The target is a PA2169 family four-helix-bundle protein from Betaproteobacteria: MDSQDVIATLRQLSENCRDGEQGLGGCAARASHPQLRQLFERHAGERHQAAAELQAAIRALGGQPEPGGSVAGAALCGLPALQGMPGGDSDLALLEACERGGDLALARYRRALSQDLPPAVRVLLQRQCDGAQRSHDQVRTLRDQARAAQAI

The starting design is a 65-residue minibinder: DPIEVLEALLKIVERLQRKLFNANDSDDDEDIEENLALYFRLKRIKRLIKKIIKYLRDKDDDDDD

Predicted starting complex, target first:
């Protein structure tokens, strides 16, 4: 890949991370359980940090990062499905939305990692992907527990 | 009386849920996940206890008839 193709890939991932941050922030605002809110806030912080690292990588390659996240991307993380819901949004519904968002995030990292990336960029994206996988596994575990509680 | 025992157990479970719900900030990711998992398990146990109480009350009504 040439430098412009690498920069475009990093811009896409950076935008997706910012959108994930906003979506997770929306989930945190709706969570009933304080520690679920704390978990979502922490995951939002991880997405924020990932975006910042991607923007730094873009600058190191001689590019300029795109400003801010996309409102449309926040919608793709399942946030609109939660907007306008009664204040009694179930924590299960939030976990299901965040699980879907995690699936999308991992798919985007894997698509980027399938390309011929410079070694330093590959290391960065692999580390971020591994972190996103760990966060996704936490959400899936809790989603499964919340489902089991509802299934009774 | 088994219903009275189950109602006492239900109060204990509800007290534990309130403790987990009111647990304050933790910087440890594993503690948060463990507490939330336990909270959801207690929620499941509470629903099971309520179902058993309902079953026993329905059975007692049938036996009295």
């Amino acid at each position: 890949m040439d430098s412009q193709d690498v920069i475009a890939t990093l811009r896409q991932l950076s935008e997706n991370c910012r959108d994930g941050e906003q979506g997770l922030g929306g989930c945190a605002a709706r969570a009933s359980h304080p520690q679920l809110r704390q978990l979502f806030e922490r995951h939002a912080g991880e997405r924020h940090q990932a975006a910042a690292e991607l923007q730094a990588a873009i600058r190191a390659l001689g590019g300029q990062p795109e400003p801010g996240g996309s409102v449309a991307g926040a919608a793709l993380c399942g946030l609109p499905a939660l907007q306008g819901m009664p204040g009694g949004d179930s924590d299960l519904a939030l976990l299901e939305a965040c699980e879907r968002g995690g699936d999308l995030a991992l798919a985007r990292y894997r698509r980027a990692l399938s390309q011929d990336l410079p070694p330093a960029v590959r290391v960065l994206l692999q580390r971020q992907c591994d972190g996103a996988q760990r966060s996704h596994d936490q959400v899936r575990t809790l989603r499964d527990q919340a489902r089991a509680a509802q299934a009774i | 009386d088994p219903i009275e025992v189950l109602e006492a157990l239900l109060k204990i479970v509800e007290r534990l849920q309130r403790k987990l719900f009111n647990a304050n900030d933790s910087d440890d990711d594993e503690d948060i996940e463990e507490n939330l998992a336990l909270y959801f398990r207690l929620k499941r146990i509470k629903r099971l206890i309520k179902k058993i109480i309902k079953y026993l009350r329905d059975k007692d009504d049938d036996d009295d008839d």

The site runs across the target's helices, from H33, Q35, Q38 and R42, past the leucines L36, L39 and L142, to A148, A149 and I152 at the end of the chain. The binder lays its second helix along this surface, with further contacts from its first helix and the connecting loop. Every change is made in the binder, and each variant is compared with the incumbent, the best design so far. All structures and binding effects here are computed, not measured.

## Positions 25 and 40

Do D25T and F40V make the binder less effective? Yes, it is predicted to be less effective, with no reliable pose. The binder's D25 only grazes the target, but its F40 rests on target L95, Q145 and A146. A short valine probably cannot fill that space, though the two changes are not tested separately.

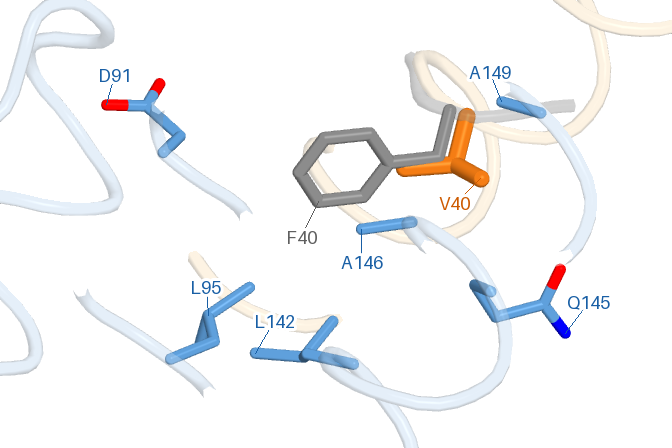
F40V laid onto the earlier pose near target L95, Q145 and A146, with the old side chain gray, the new one orange and target residues blue. Here and below, any dashes link polar atoms that lie close in one sampled model; only those that persist from model to model count as bonds in the text.

## Along the second helix

If the binder carried D29K, I32N, E33S and R47N, would binding get stronger? No, it is predicted to weaken, and the model cannot place the binder confidently. D29K puts a positive charge where a salt bridge to target R42 was, while I32N removes a hydrophobic side chain from target Q35, Q38 and L39. Either could plausibly contribute.

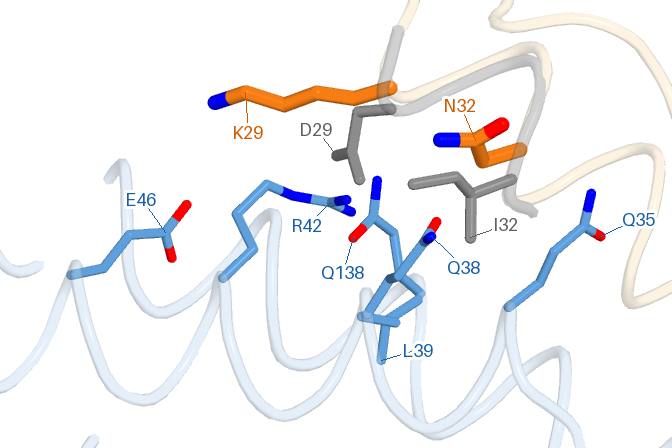
I32N and D29K with target Q35, Q38, L39 and R42.

## Around position 36

Are L20Q, L36N, A37W and Y39P deleterious? Yes, the prediction is poorer and the pose uncertain. The binder's L36 normally nestles among target H33, Q35, L36 and L142, a largely hydrophobic spot ill suited to asparagine. Proline may also disrupt the helix, and tryptophan may crowd the interface.

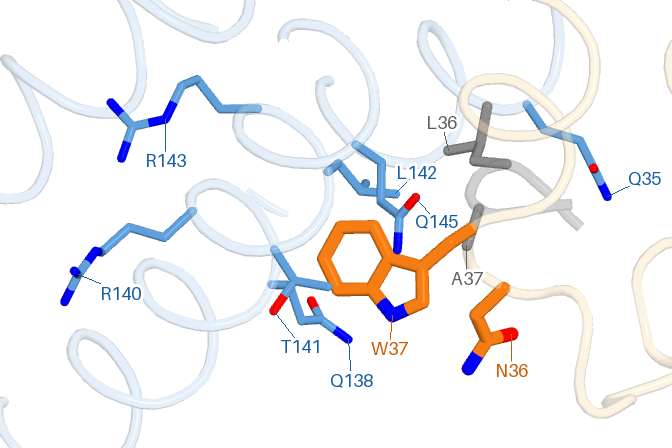
L36N and A37W laid onto the earlier pose near target Q35, L142 and Q145.

## Positions 29, 40, 44 and 48

Suppose we swap in D29S, F40L, R44Q and L48Y. Is that an upgrade? No, the prediction is more of a wash. Serine gives up the salt bridge to target R42 but hydrogen bonds to target Q138, and the backbone of binder D27 picks up R42. Leucine loses target L95, and glutamine loses target I152, which the new tyrosine touches as its predecessor did. Gains and losses may simply cancel.

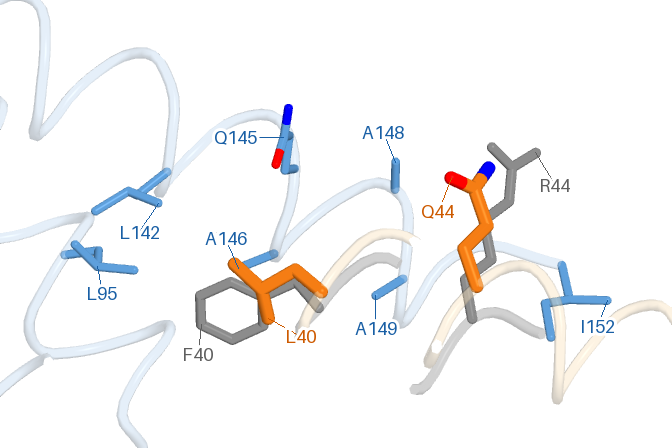
F40L and R44Q with target L95, Q145, A146, A149 and I152.

## Histidine and glutamine

Do L36H and R47Q leave the binder less effective? Yes, predicted binding falls, and no dependable pose emerges. Histidine brings a polar ring to the target's leucines, and glutamine shortens a side chain that lay against target Q150 and I152. This second polar replacement casts suspicion on binder position 36 without isolating it.

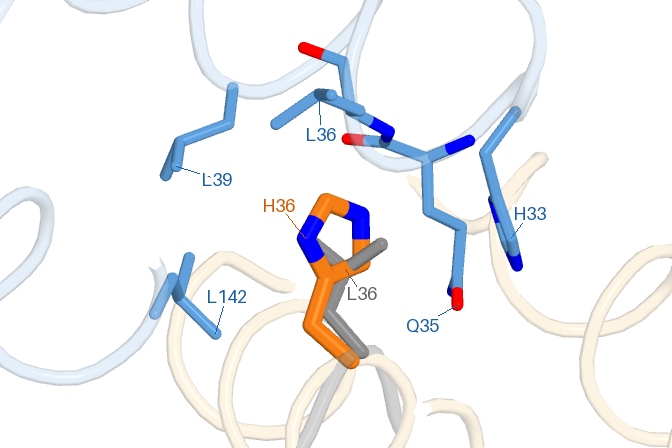
L36H laid onto the earlier pose among target H33, Q35, L36, L39 and L142.

## Positions 33 and 37

With E33V and A37S, would binding get stronger? Yes, it is predicted to get much stronger, and this variant becomes the incumbent. The old glutamate touches only target Q138, whereas valine also meets target L39 and L142, a setting that likely favors a nonpolar group over a charge. Serine, like alanine, hardly reaches the target. The binder's loop also gains contacts with target Q35, Q38 and R42.

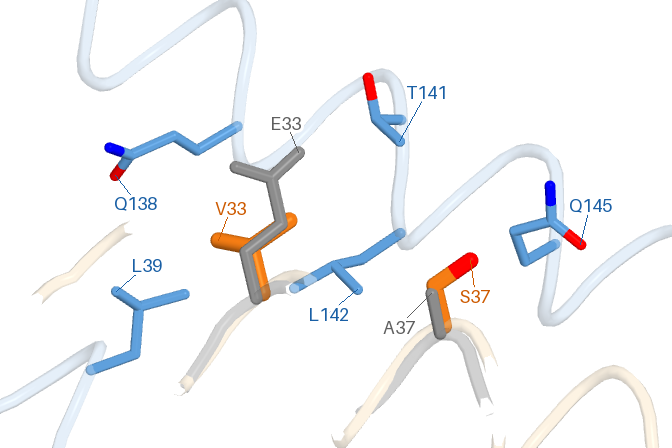
E33V and A37S with target L39, Q138, L142 and Q145.

## Positions 29 and 44

Are D29E and R44F deleterious? No, they are predicted to be advantageous, and both carry forward. One carbon longer than aspartate, glutamate keeps the salt bridge to target R42, adds one to target R134 and hydrogen bonds to target Q138. Phenylalanine covers target A148, A149 and I152 as arginine did, but may suit those nonpolar residues better. Binder S37 now hydrogen bonds to target Q145, although V33 loses target L142.

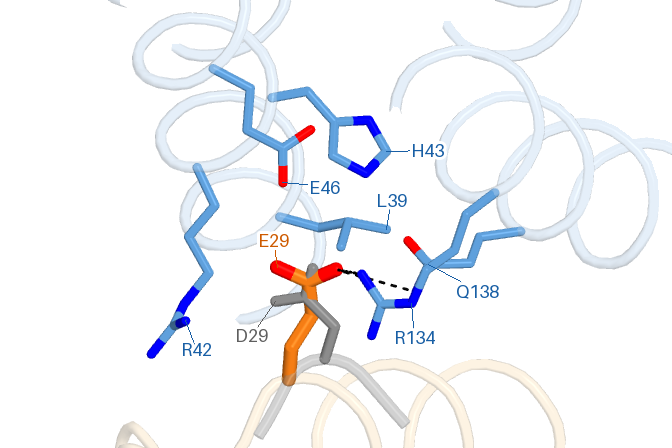
D29E with target R42, E46, R134 and Q138.

## The end of the first helix

Would swapping in F21L and N24Q be an upgrade? No, predicted binding hardly moves, so the incumbent stays. Leucine keeps target H33 but lets go of S32 and P34, suggesting that the ring's wider coverage is dispensable. The hydrogen bond from binder position 24 to target Q35 involves the backbone and survives the change.

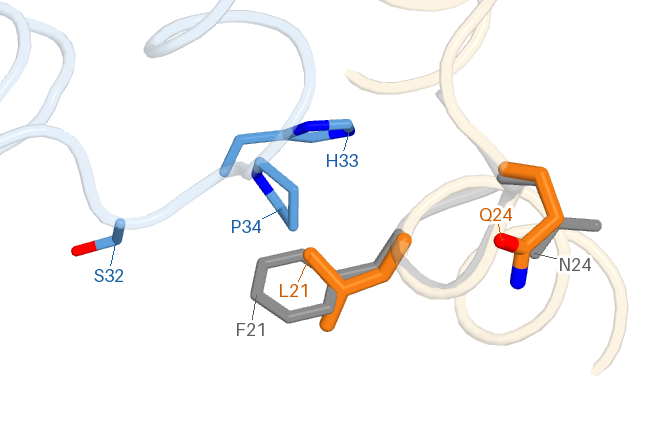
F21L and N24Q beside target S32, H33 and P34.

## In and near the loop

Do L20I, N24T, D25Y and S26V make the binder less effective? No, it is predicted to be more effective, and all four enter the incumbent. Threonine settles against target P34, tyrosine takes over the contact with target Q38, and valine lies on target Q35 while making backbone hydrogen bonds to Q38 and R42. Binder I20 and A23 make backbone hydrogen bonds to target Q35, replacing the one from N24. The loop seems better seated, though no single change can claim the credit.

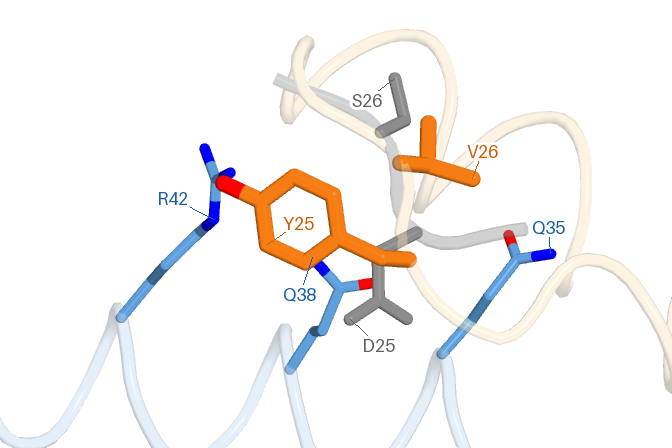
S26V and D25Y with target Q35, Q38 and R42.

## The middle of the interface

If the binder carried E29F, L36V, Y39D and F40L, would it bind more strongly? No, it is expected to weaken sharply. Phenylalanine cannot make glutamate's salt bridge to target R134 or its hydrogen bond to Q138. Valine falls short of target H33 and L39, while aspartate still touches H33. F40L again loses target L95, but it appeared in a neutral variant earlier, so the other changes are likelier culprits.

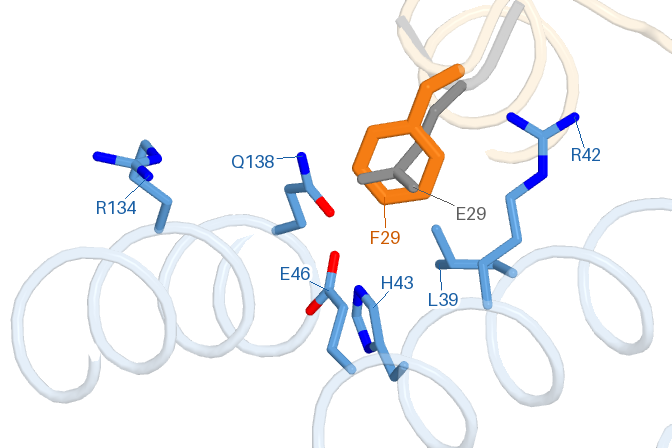
E29F with target L39, R42, R134 and Q138.

## Two acidic side chains

Are Y25D and F44E deleterious? Yes, severely so in the prediction. Aspartate loses tyrosine's hold on target Q38, and neighboring loop contacts with target P34, Q35 and R42 slip too. Glutamate loses target I152 and sets a negative charge against target A148 and A149, which offer it no charged partner.

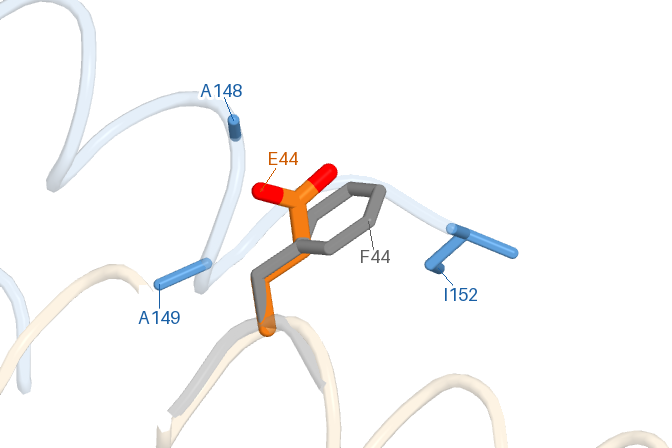
F44E with target A148, A149 and I152.

## Positions 24 and 29

Suppose we swap in T24K and E29D. Is that an upgrade? No, it is a predicted downgrade. Lysine merely brushes target P34, where threonine sat snugly. Aspartate forms a salt bridge with target R42 but loses R134, Q138 and L39. That fits the idea that length matters for an acid here, though the lysine may share the blame.

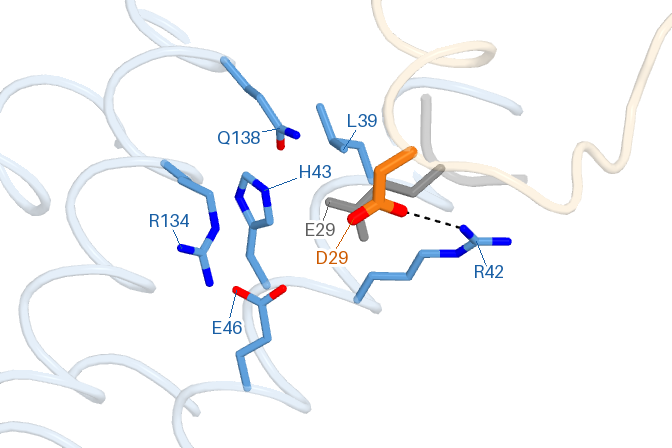
E29D with target L39, R42, R134 and Q138.

## Methionine, tyrosine and alanines

Do I20M, F21Y, V33A and L36A render the binder less effective? Yes, far less effective, according to the model. Methionine and tyrosine preserve most of the contacts at their positions. Both alanines, however, lose target L39, and binder A36 retains only target L142. The likely cost is a hollow in the hydrophobic center, which new hydrogen bonds from binder Y39 to target S32 and D91 do not offset.

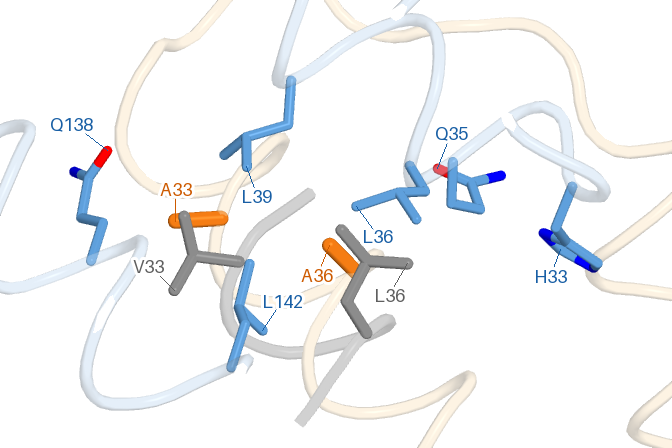
L36A and V33A with target H33, L36, L39 and L142.

## Positions 26 and 43

Would V26T and K43D strengthen binding? No, they are predicted to weaken it. Threonine has valine's shape with a hydroxyl in place of a methyl, yet it loses the packing on target Q35 and the backbone hydrogen bonds to Q38 and R42. Aspartate still touches target A149, although nearby binder R47 loses its hydrogen bond to that residue's backbone. Either region could be responsible.

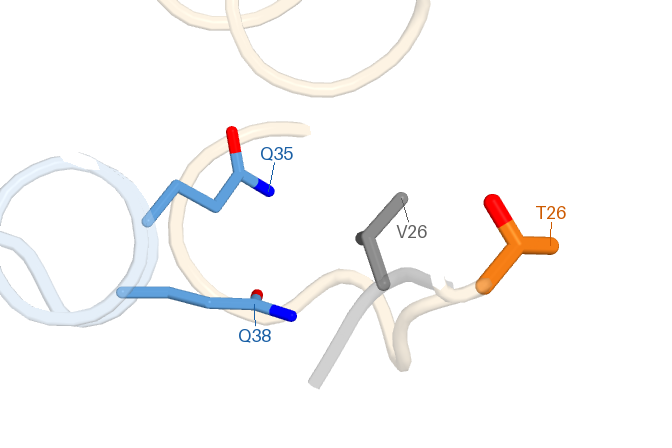
V26T beside target Q35 and Q38.

## Near the target's tail

Are R47M and K51E deleterious? Yes, the model finds them so. Methionine stays against target I152 but cannot replace arginine's hydrogen bond to the backbone of target A149. Glutamate scarcely reaches target I152, and binder L48 loses it as well. Long, basic side chains may suit this spot because helix ends expose backbone carbonyls.

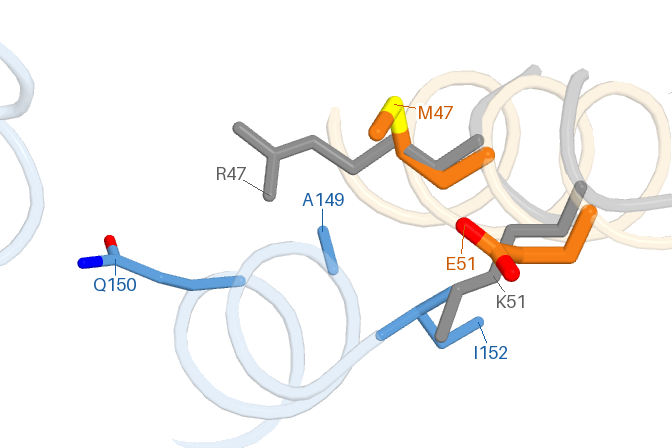
R47M and K51E with target A149, Q150 and I152.

## Positions 44 and 48

Would F44Y and L48M be an upgrade? No, they come out about even in the prediction and are not kept. Tyrosine covers target A148, A149 and I152 just as phenylalanine does, and methionine maintains leucine's contact with I152. Both positions appear to tolerate a side chain of similar character.

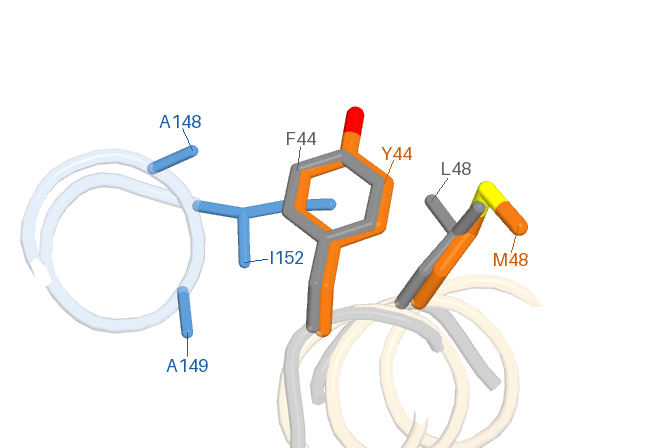
F44Y and L48M with target A148, A149 and I152.

## A pair of tyrosines

Do F21Y and F40Y make the binder less effective? No, it is predicted to be equally effective, and the incumbent stands. Both rings retain their partners. Binder Y21 adds a hydrogen bond to the backbone of target S32, and Y40 adds contact with target L142. The contacts do not explain why these extras bring no benefit.

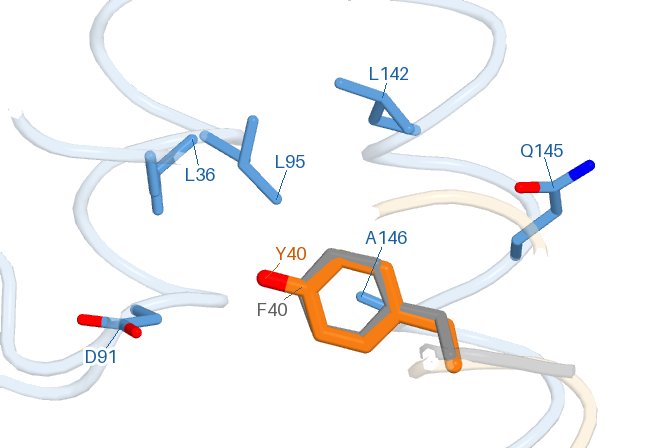
F40Y with target L95, L142, Q145 and A146.

## Positions 26, 28, 35 and 47

With V26Y, D28T, N35T and R47V, would binding get stronger? No, it is predicted to be far weaker. Tyrosine has no stable target contact where valine fitted closely, and binder T24 and Y25 disengage too, suggesting a displaced loop. N35T loses a hydrogen bond to target Q35, and R47V loses one to the backbone of target A149. Binder position 28 remains marginal.

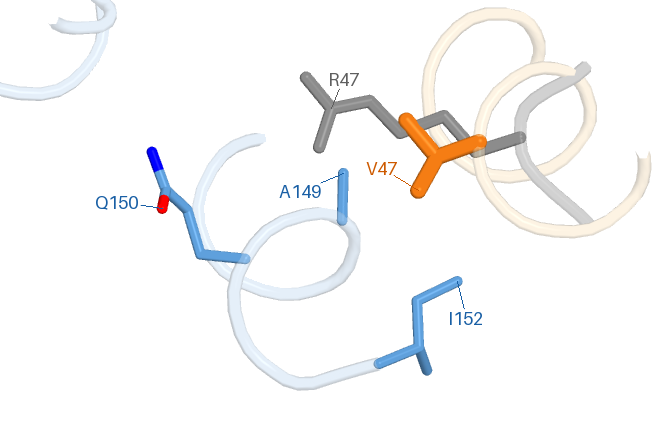
R47V with target A149, Q150 and I152.

## Positions 40 and 48

Are F40N and L48D deleterious? Yes, the predicted loss is large. Asparagine still touches target Q145 and A146 but misses L95. Aspartate has no lasting contact, and binder K51 also releases target I152. Leucine at binder position 40 missed target L95 in a neutral variant too, so the added polarity may matter more than that missing contact.

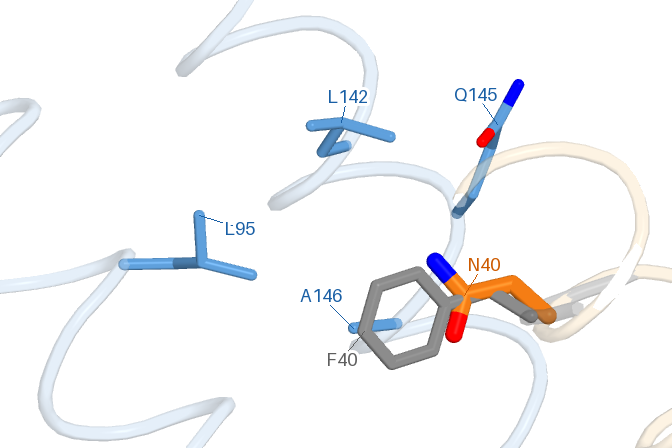
F40N with target L95, L142, Q145 and A146.

## What the target wants

The best design overall carries L20I, N24T, D25Y, S26V, D29E, E33V, A37S and R44F. Its modelled interface is confident, and its predicted binding is far better than the starting design's.

Its sequence is: DPIEVLEALLKIVERLQRKIFNATYVDDEEDIVENLSLYFRLKFIKRLIKKIIKYLRDKDDDDDD

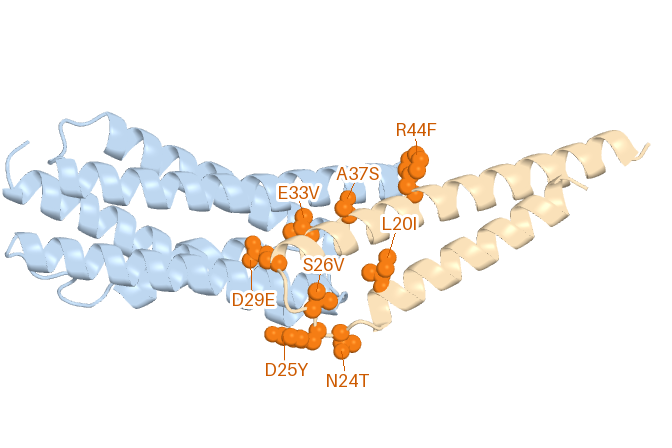
The final complex, with the target pale blue, the binder pale orange and side chains that differ from the start as orange spheres.

The predictions favor a hydrophobic stripe along the binder's second helix: I32, V33 and L36 over the target's leucines, phenylalanine or tyrosine at 40 against target L95 and A146, and another ring at 44 over target A148, A149 and I152. Leucine or methionine at binder position 48 extends the stripe.

At the edges, they favor glutamate at binder position 29, long enough to reach target R134 and Q138, and long basic side chains at 47 and 51 by the target's tail. In the loop, binder T24, Y25 and V26 go with close packing and backbone hydrogen bonds around target P34, Q35, Q38 and R42. Binder position 21 is more forgiving.

Since changes were tested in groups, these preferences are inferences. The predictions argue against shrinking binder L36 or making it polar, putting small side chains at 40, placing acids at 44 or 48, and adding polarity or bulk at 26.